Client: The target is the flagellar biosynthesis repressor FlbT from Fodinicurvata: MGLILKLKKGEHLIVNGALIRFETASKIVLKTKSAVMHDRQIMRPEEVTTPGARIYFAIQNAYMAEEGESATYVEQARARIVDFRQASGLSTVHETLDHITGFLENTDYFQALQLTRQLLEFEAALLDMADAGTPTDLDIQDEFQAEESAELEKVQ

The starting design is an 81-residue minibinder: MSRLLETLERILRLQLRLARRQAEGAPSEEIDEIRREIREAKRELRRIRREYRRNGGYSEEEAREIHKEAKRLAGHSVERQ

Predicted structure:
């Protein structure tokens, strides 16, 4: 009857715009419909250090906002998309940004977040290659790579 | 364009195709195939990165291409004062 979530000590959850940190490992049930982002999908303000992260963070805020409050965050996301588009000379990036914009126009924020995560992975890999493997980019990559690793374990 | 940039763009293009086909309600078999292609491309990227590290870095031409795009993305328009 409800959504069951398992959280480890120190993990976060966003429920209807409220950021929650679990001080101990917990199993909880969300008994009513809620907008939910699991810890792995939540970008923290200190992680907003790249053009792609600025897009993701703005869309994350729109996703967790009540319907009447999302427009401001969508405009912030659109501005950051323009910035990213101007920063890249790659047509594949521009096409990706156009599709993210399309999801935003249709209020499909979850789909916009999913596609933006792929853009973040691209960005992190490119920056890592330019810096010859800086550990900072690996932390961001590990977060998104962990999601893929979980999928691979399931398929086994 | 270098093998690295080509592989990175291929991955992003596959991810874009995945997102579009999911939104269009494509059959699970097609979705699974696209995911498989993405995994293969990511493995190739890791292999290419390993080769470059073993060989002492990128060639001058490859380094130029990577730096050009990376500089544009690193938020260079908002430089530190």
């Amino acid at each position: 009857m409800g959504l069951i979530l398992k959280l480890k000590k120190g993990e976060h959850l966003i429920v209807n715009g409220a950021l929650i940190r679990f001080e101990t490992a917990s199993k909880i049930v969300l008994k009513t419909k809620s907008a939910v982002m699991h810890d792995r999908q939540i970008m923290r303000p200190e992680e907003v250090t790249t053009p792609g992260a600025r897009i993701y963070f703005a869309i994350q805020n729109a996703y967790m906002a009540e319907e009447g409050e999302s427009a401001t965050y969508v405009e912030q996301a659109r501005a950051r998309i323009v910035d990213f588009r101007q920063a890249s000379g790659l047509s594949t990036v521009h096409e990706t940004l156009d599709h993210i914009t399309g999801f935003l126009e249709n209020t499909d924020y979850f789909q916009a977040l999913q596609l933006t995560r792929q853009l973040l992975e691209f960005e992190a890999a490119l920056l890592d290659m330019a810096d010859a493997g800086t550990p900072t980019d690996l932390d961001i990559q590990d977060e998104f790579q962990a999601e893929e690793s979980a999928e691979l374990e399931k398929v086994q | 364009m270098s093998r690295l940039l080509e592989t990175l763009e291929r991955i992003l293009r596959l991810q874009l195709r995945l997102a579009r086909r999911q939104a269009e309600g494509a059959p699970s078999e097609e979705i699974d195939e696209i995911r498989r292609e993405i995994r293969e491309a990511k493995r190739e990227l890791r292999r290419i990165r390993r080769e470059y590290r073993r060989n002492g870095g990128y060639s001058e031409e490859e380094a130029r291409e990577i730096h050009k795009e990376a500089k544009r993305l690193a938020g260079h328009s908002v430089e530190r004062q």

How does it sit?

Consultant: Helix 1 lays L8, L12 and L16 along target helices bearing V93, L115, F122 and L126. Helix 2 forms salt bridges to target E121 and D128, and helix 3 sets L73 against target F84 and A87. Every structure and binding verdict here is computed, not measured.

Client: If L8Q and Q15L were the only differences from the start, would binding remain the same?

Consultant: No, it is predicted to fall sharply. In helix 1, L8 touches target F122, L126 and M129, while Q15 hydrogen-bonds to target Q118. The mutant cannot be placed reliably. Glutamine may suit that greasy patch poorly, but neither substitution is isolated.

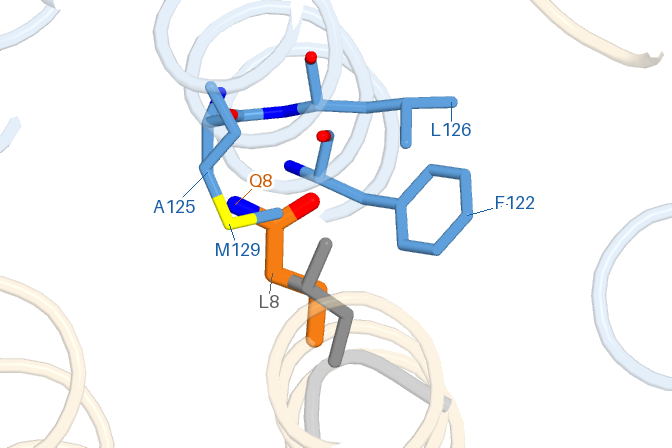
L8Q overlaid on the earlier pose near target F122, L126 and M129, with the old side chain gray, the new orange and target residues blue. Throughout, dashed lines are the polar contacts of just the one model drawn; some don't hold up in repeat predictions, and the text doesn't count them.

Client: What verdict would you give K68R with E69H?

Consultant: Favourable; predicted binding goes up. In helix 3, position 68 makes no lasting contact either way. H69 keeps glutamate's packing on target L90 and L126 but drops its hydrogen bonds to S88 and G89. The binder shifts, bringing A70 against target L126 and A130. Credit goes to the pair, and this mutant becomes the baseline, the design to beat.

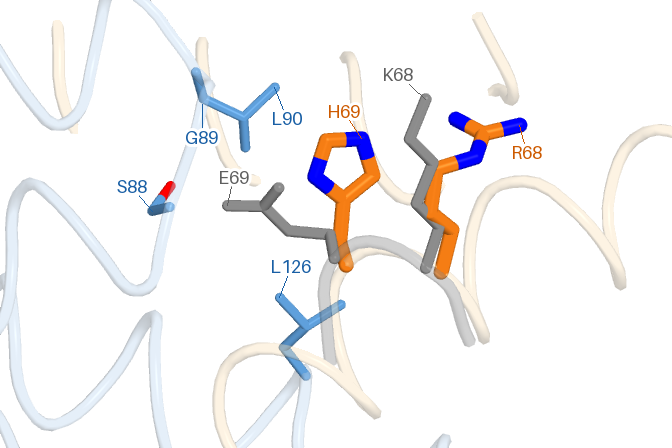
E69H and K68R, with target S88, G89, L90 and L126.

Client: Does E9S favour binding or disfavour it?

Consultant: Neither, by prediction. Serine in helix 1 still touches target T92 but loses glutamate's hydrogen bond to it, which seems dispensable. The baseline stands.

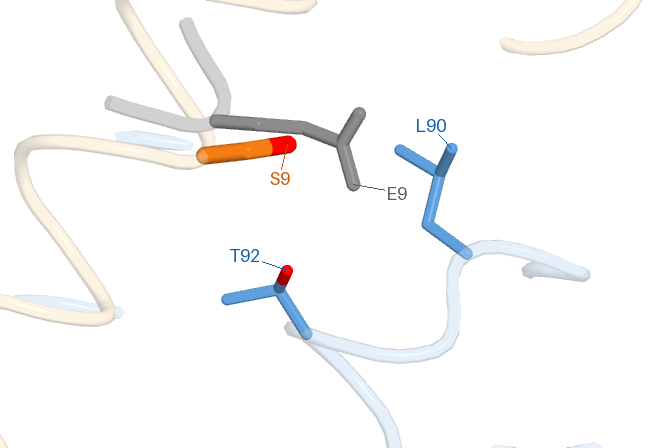
E9S near target L90 and T92.

Client: Rate M1L: helps, hurts, or neutral?

Consultant: Hurts, in the model, so M1 stays. This terminal methionine only grazes target L90, and leucine finds no stable partner. Binder R80 also loses a backbone hydrogen bond with target R54, but the local contacts explain little.

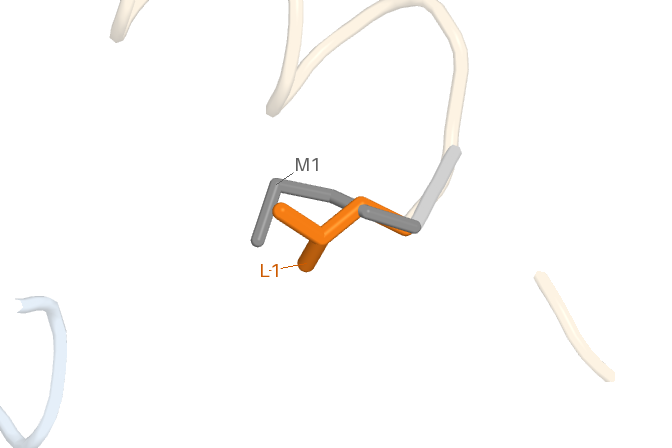
M1L, with the old binder overlaid on the new pose.

Client: Would the R49Y, Y58I mutant bind more weakly than the baseline, or more strongly?

Consultant: Probably neither; the predictions are roughly equal. In helix 2, position 49 trades salt bridges to target D128 and D139 for packing on P135, T136 and L138, perhaps an even exchange. Loop position 58 has no steady contact in either design. Neither substitution is kept.

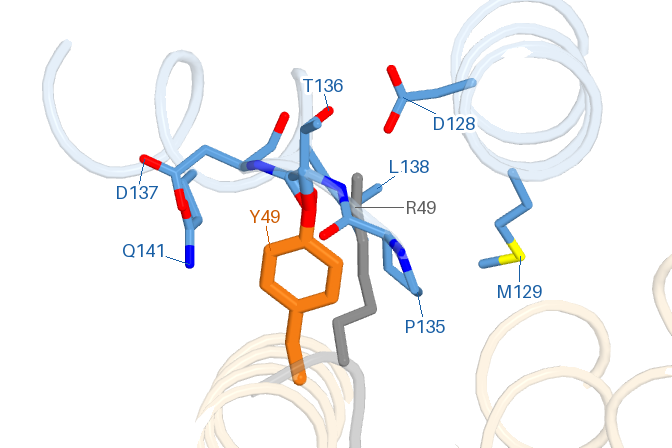
R49Y near target D128, P135, T136 and L138.

Client: Characterise the effect of R13H.

Consultant: Unfavourable: modelled binding suffers, and R13 stays. From helix 1, arginine packs against target T92 and hydrogen-bonds to it. Histidine merely brushes T92 and E95, probably for lack of reach.

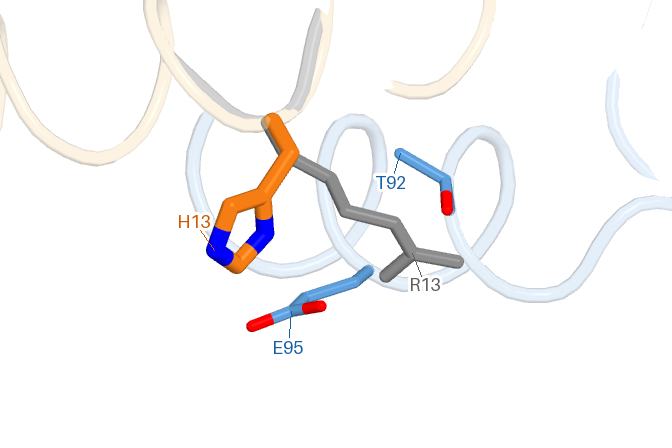
R13H near target T92 and E95.

Client: If R53N were the only difference from the baseline, would binding remain the same?

Consultant: Yes, it is expected to, so the baseline holds. This helix 2 arginine only skims target T134, P135 and T136, so asparagine apparently has little to lose by letting go, although the pose shifts.

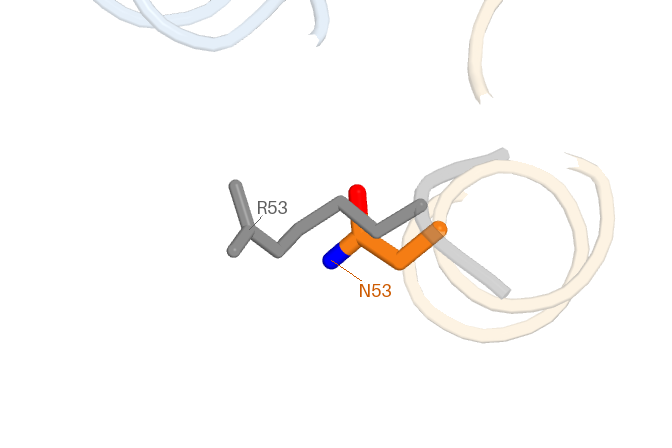
R53N, with the old binder overlaid on the new pose.

Client: What is your verdict on Q15E?

Consultant: Favourable; computed binding goes up, and E15 joins the baseline. Glutamate still rests against target Q118, but the hydrogen bond to Q118 now comes from binder K42. The new negative charge may help position that lysine.

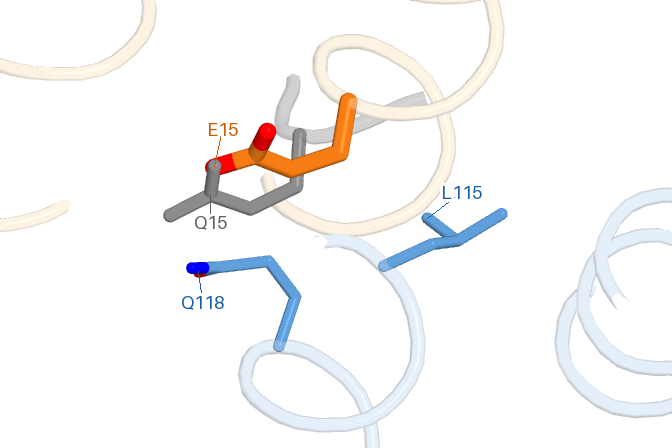
Q15E near target L115 and Q118.

Client: Does L73Q favour binding or disfavour it?

Consultant: Disfavours it heavily, by prediction. Leucine in helix 3 nestles among target F84, A87, E123 and L126. Glutamine offers just a hydrogen bond to E123, apparently poor payment for the lost hydrophobic packing. L73 stays.

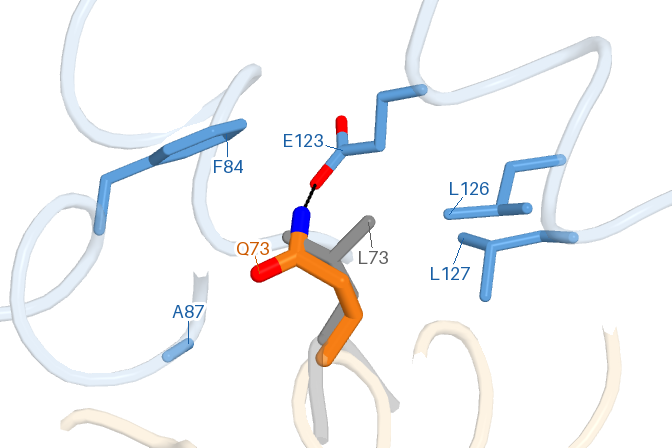
L73Q near target F84, A87, E123 and L126.

Client: Rate L12N with L73A: helps, hurts, or neutral?

Consultant: Hurts badly in the model, so both are dropped. L12 in helix 1 gives up packing on target T92, V93, Q118 and F122, while alanine leaves the target F84 patch. The binder shifts, and both new residues make only glancing contact. This mutant cannot apportion the blame.

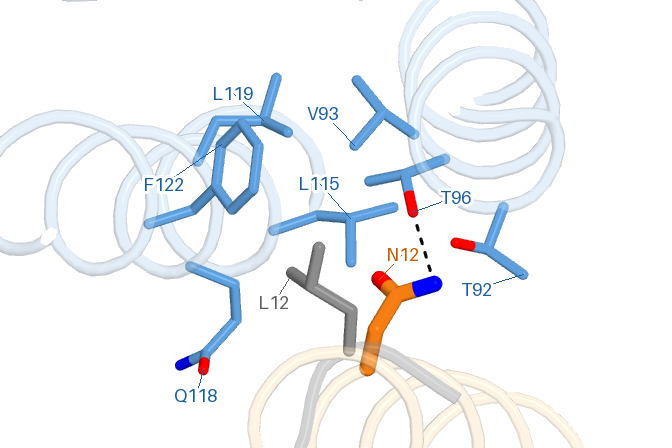
L12N near target T92, V93, Q118 and F122.

Client: Would the H76Y mutant bind more weakly or more strongly?

Consultant: Probably neither; predicted binding is level, and H76 stays. This helix 3 position keeps its backbone hydrogen bond with target R54, which needs no particular side chain. Tyrosine extends the packing from target A87 to Q86, without evident benefit.

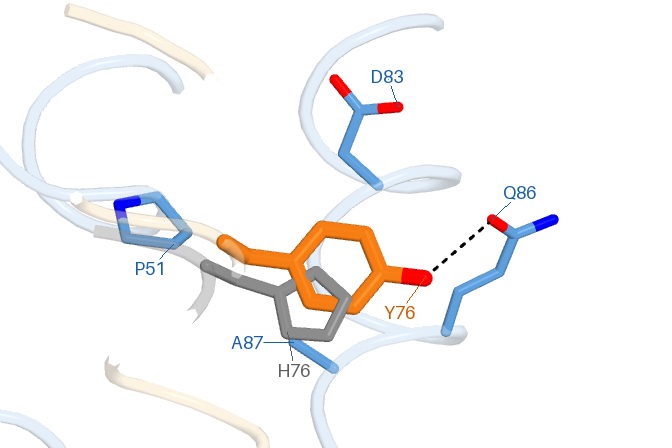
H76Y near target Q86 and A87.

Client: Characterise the effect of A19V.

Consultant: Neutral: computed binding is essentially unaltered. Both residues touch target F103 from helix 1, so the extra bulk seems to add little. The baseline keeps alanine.

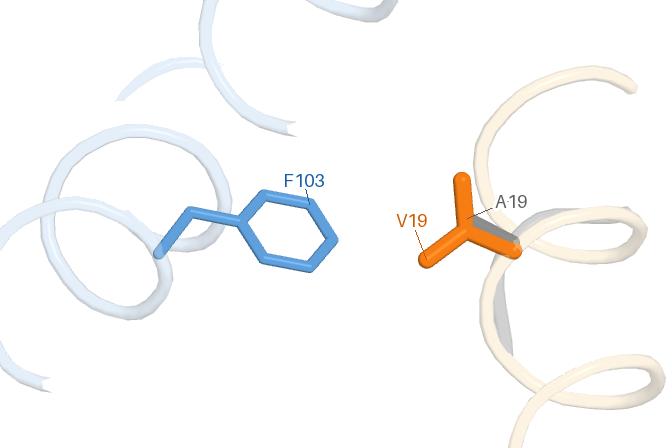
A19V beside target F103.

Client: If L73V were the only change, would binding remain the same?

Consultant: No, it is predicted to drop steeply. Valine retains target F84 and L126 but loses A87 and E123, and the binder shifts. Being hydrophobic appears insufficient without leucine's length and shape. The baseline stands.

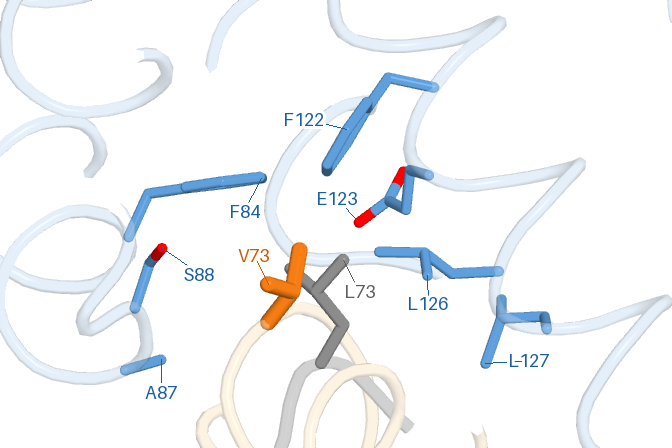
L73V near target F84, A87, E123 and L126.

Client: What verdict would you give R49E?

Consultant: Neutral; modelled binding is flat, and R49 stays. The salt bridge to target D128 goes, and glutamate hardly reaches target A125. That bridge seems optional, though a new one between binder R80 and target D83 may compensate.

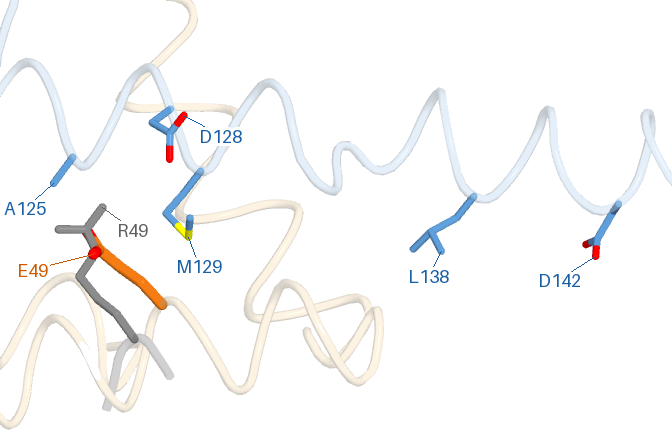
R49E near target A125 and D128.

Client: Does L12N alone favour binding or disfavour it?

Consultant: Disfavours it strongly, the prediction says. Asparagine hydrogen-bonds to target Q118 but forfeits leucine's packing, including on V93 and F122, and binder K42 loses its own bond to Q118. A small polar group seems ill suited here, even with L73 intact. L12 stays.

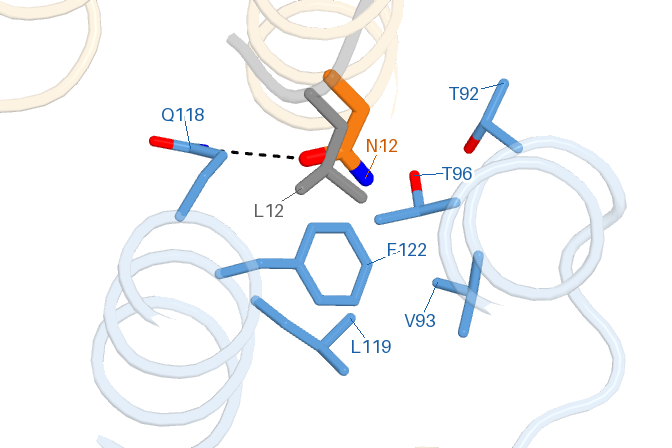
L12N near target V93, Q118, L119 and F122.

Client: Rate L73E: helps, hurts, or neutral?

Consultant: Hurts greatly, as modelled, and is dropped. In a shifted pose, glutamate hydrogen-bonds to target S88 and the G89 backbone and touches L90, F122 and L126, but leaves F84 and A87. Placing a charge among hydrophobic residues probably costs more than those bonds return.

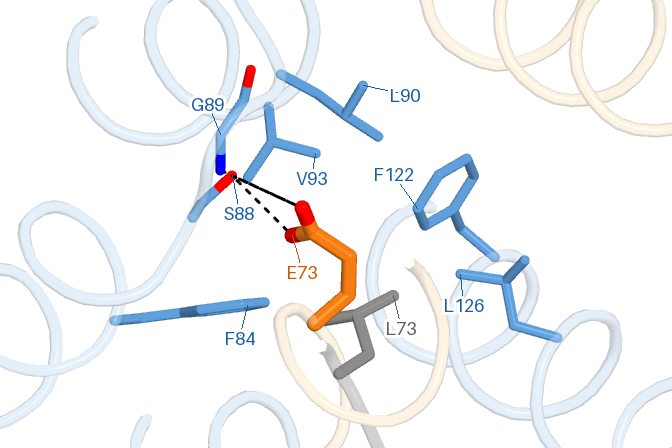
L73E near target F84, S88, G89, L90 and L126.

Client: Would the Y58F mutant bind more weakly or more strongly?

Consultant: Probably neither; the predictions are about equal. Either ring rests on target M129 from the binder's loop, suggesting the hydroxyl matters little. The baseline keeps Y58.

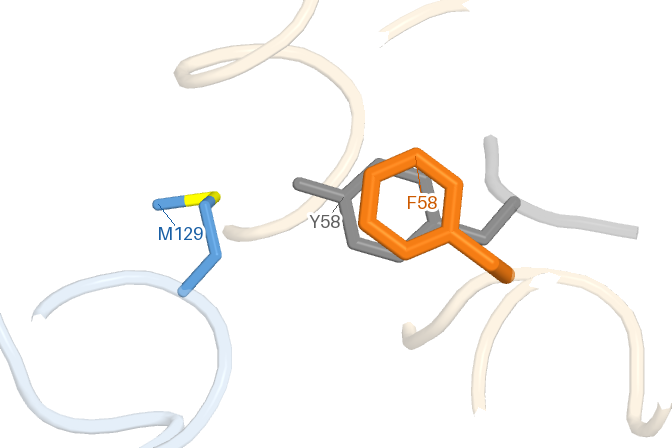
Y58F beside target M129.

Client: Which design comes out best overall?

Consultant: The one carrying Q15E, K68R and E69H, predicted to bind better than the start, with a confidently modelled interface: MSRLLETLERILRLELRLARRQAEGAPSEEIDEIRREIREAKRELRRIRREYRRNGGYSEEEAREIHRHAKRLAGHSVERQ

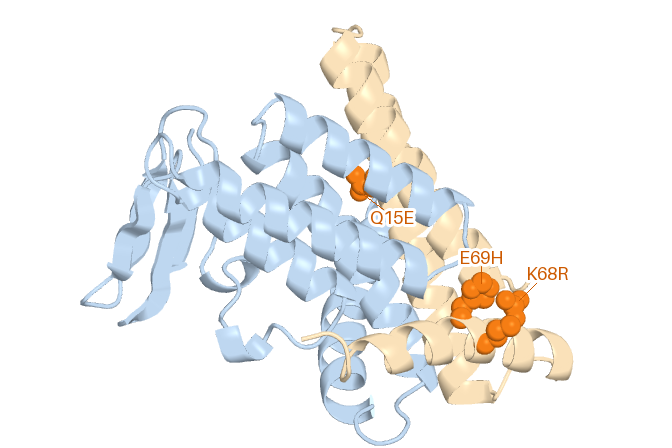
The final complex, with the target pale blue, the binder pale orange and the Q15E, K68R and E69H side chains as orange spheres.

Client: So what does this target want from a binder?

Consultant: The predictions chiefly favour two leucines: binder L12 against target V93 and F122, and binder L73 against target F84, A87 and L126. Binder L8 and L16 extend that hydrophobic face, though L8 changes only within a pair and L16 is untested. Around it, they favour arginine at 13 reaching target T92, glutamate at 15 beside target Q118, R68 with H69, and, for unclear reasons, methionine at 1.

Binder positions 9, 19, 49, 53, 58 and 76 tolerate the substitutions tried, without predicted gain. Avoid a small polar residue at 12, and shorter, polar or charged ones at 73: in these models, new hydrogen bonds do not replace a well-fitted leucine.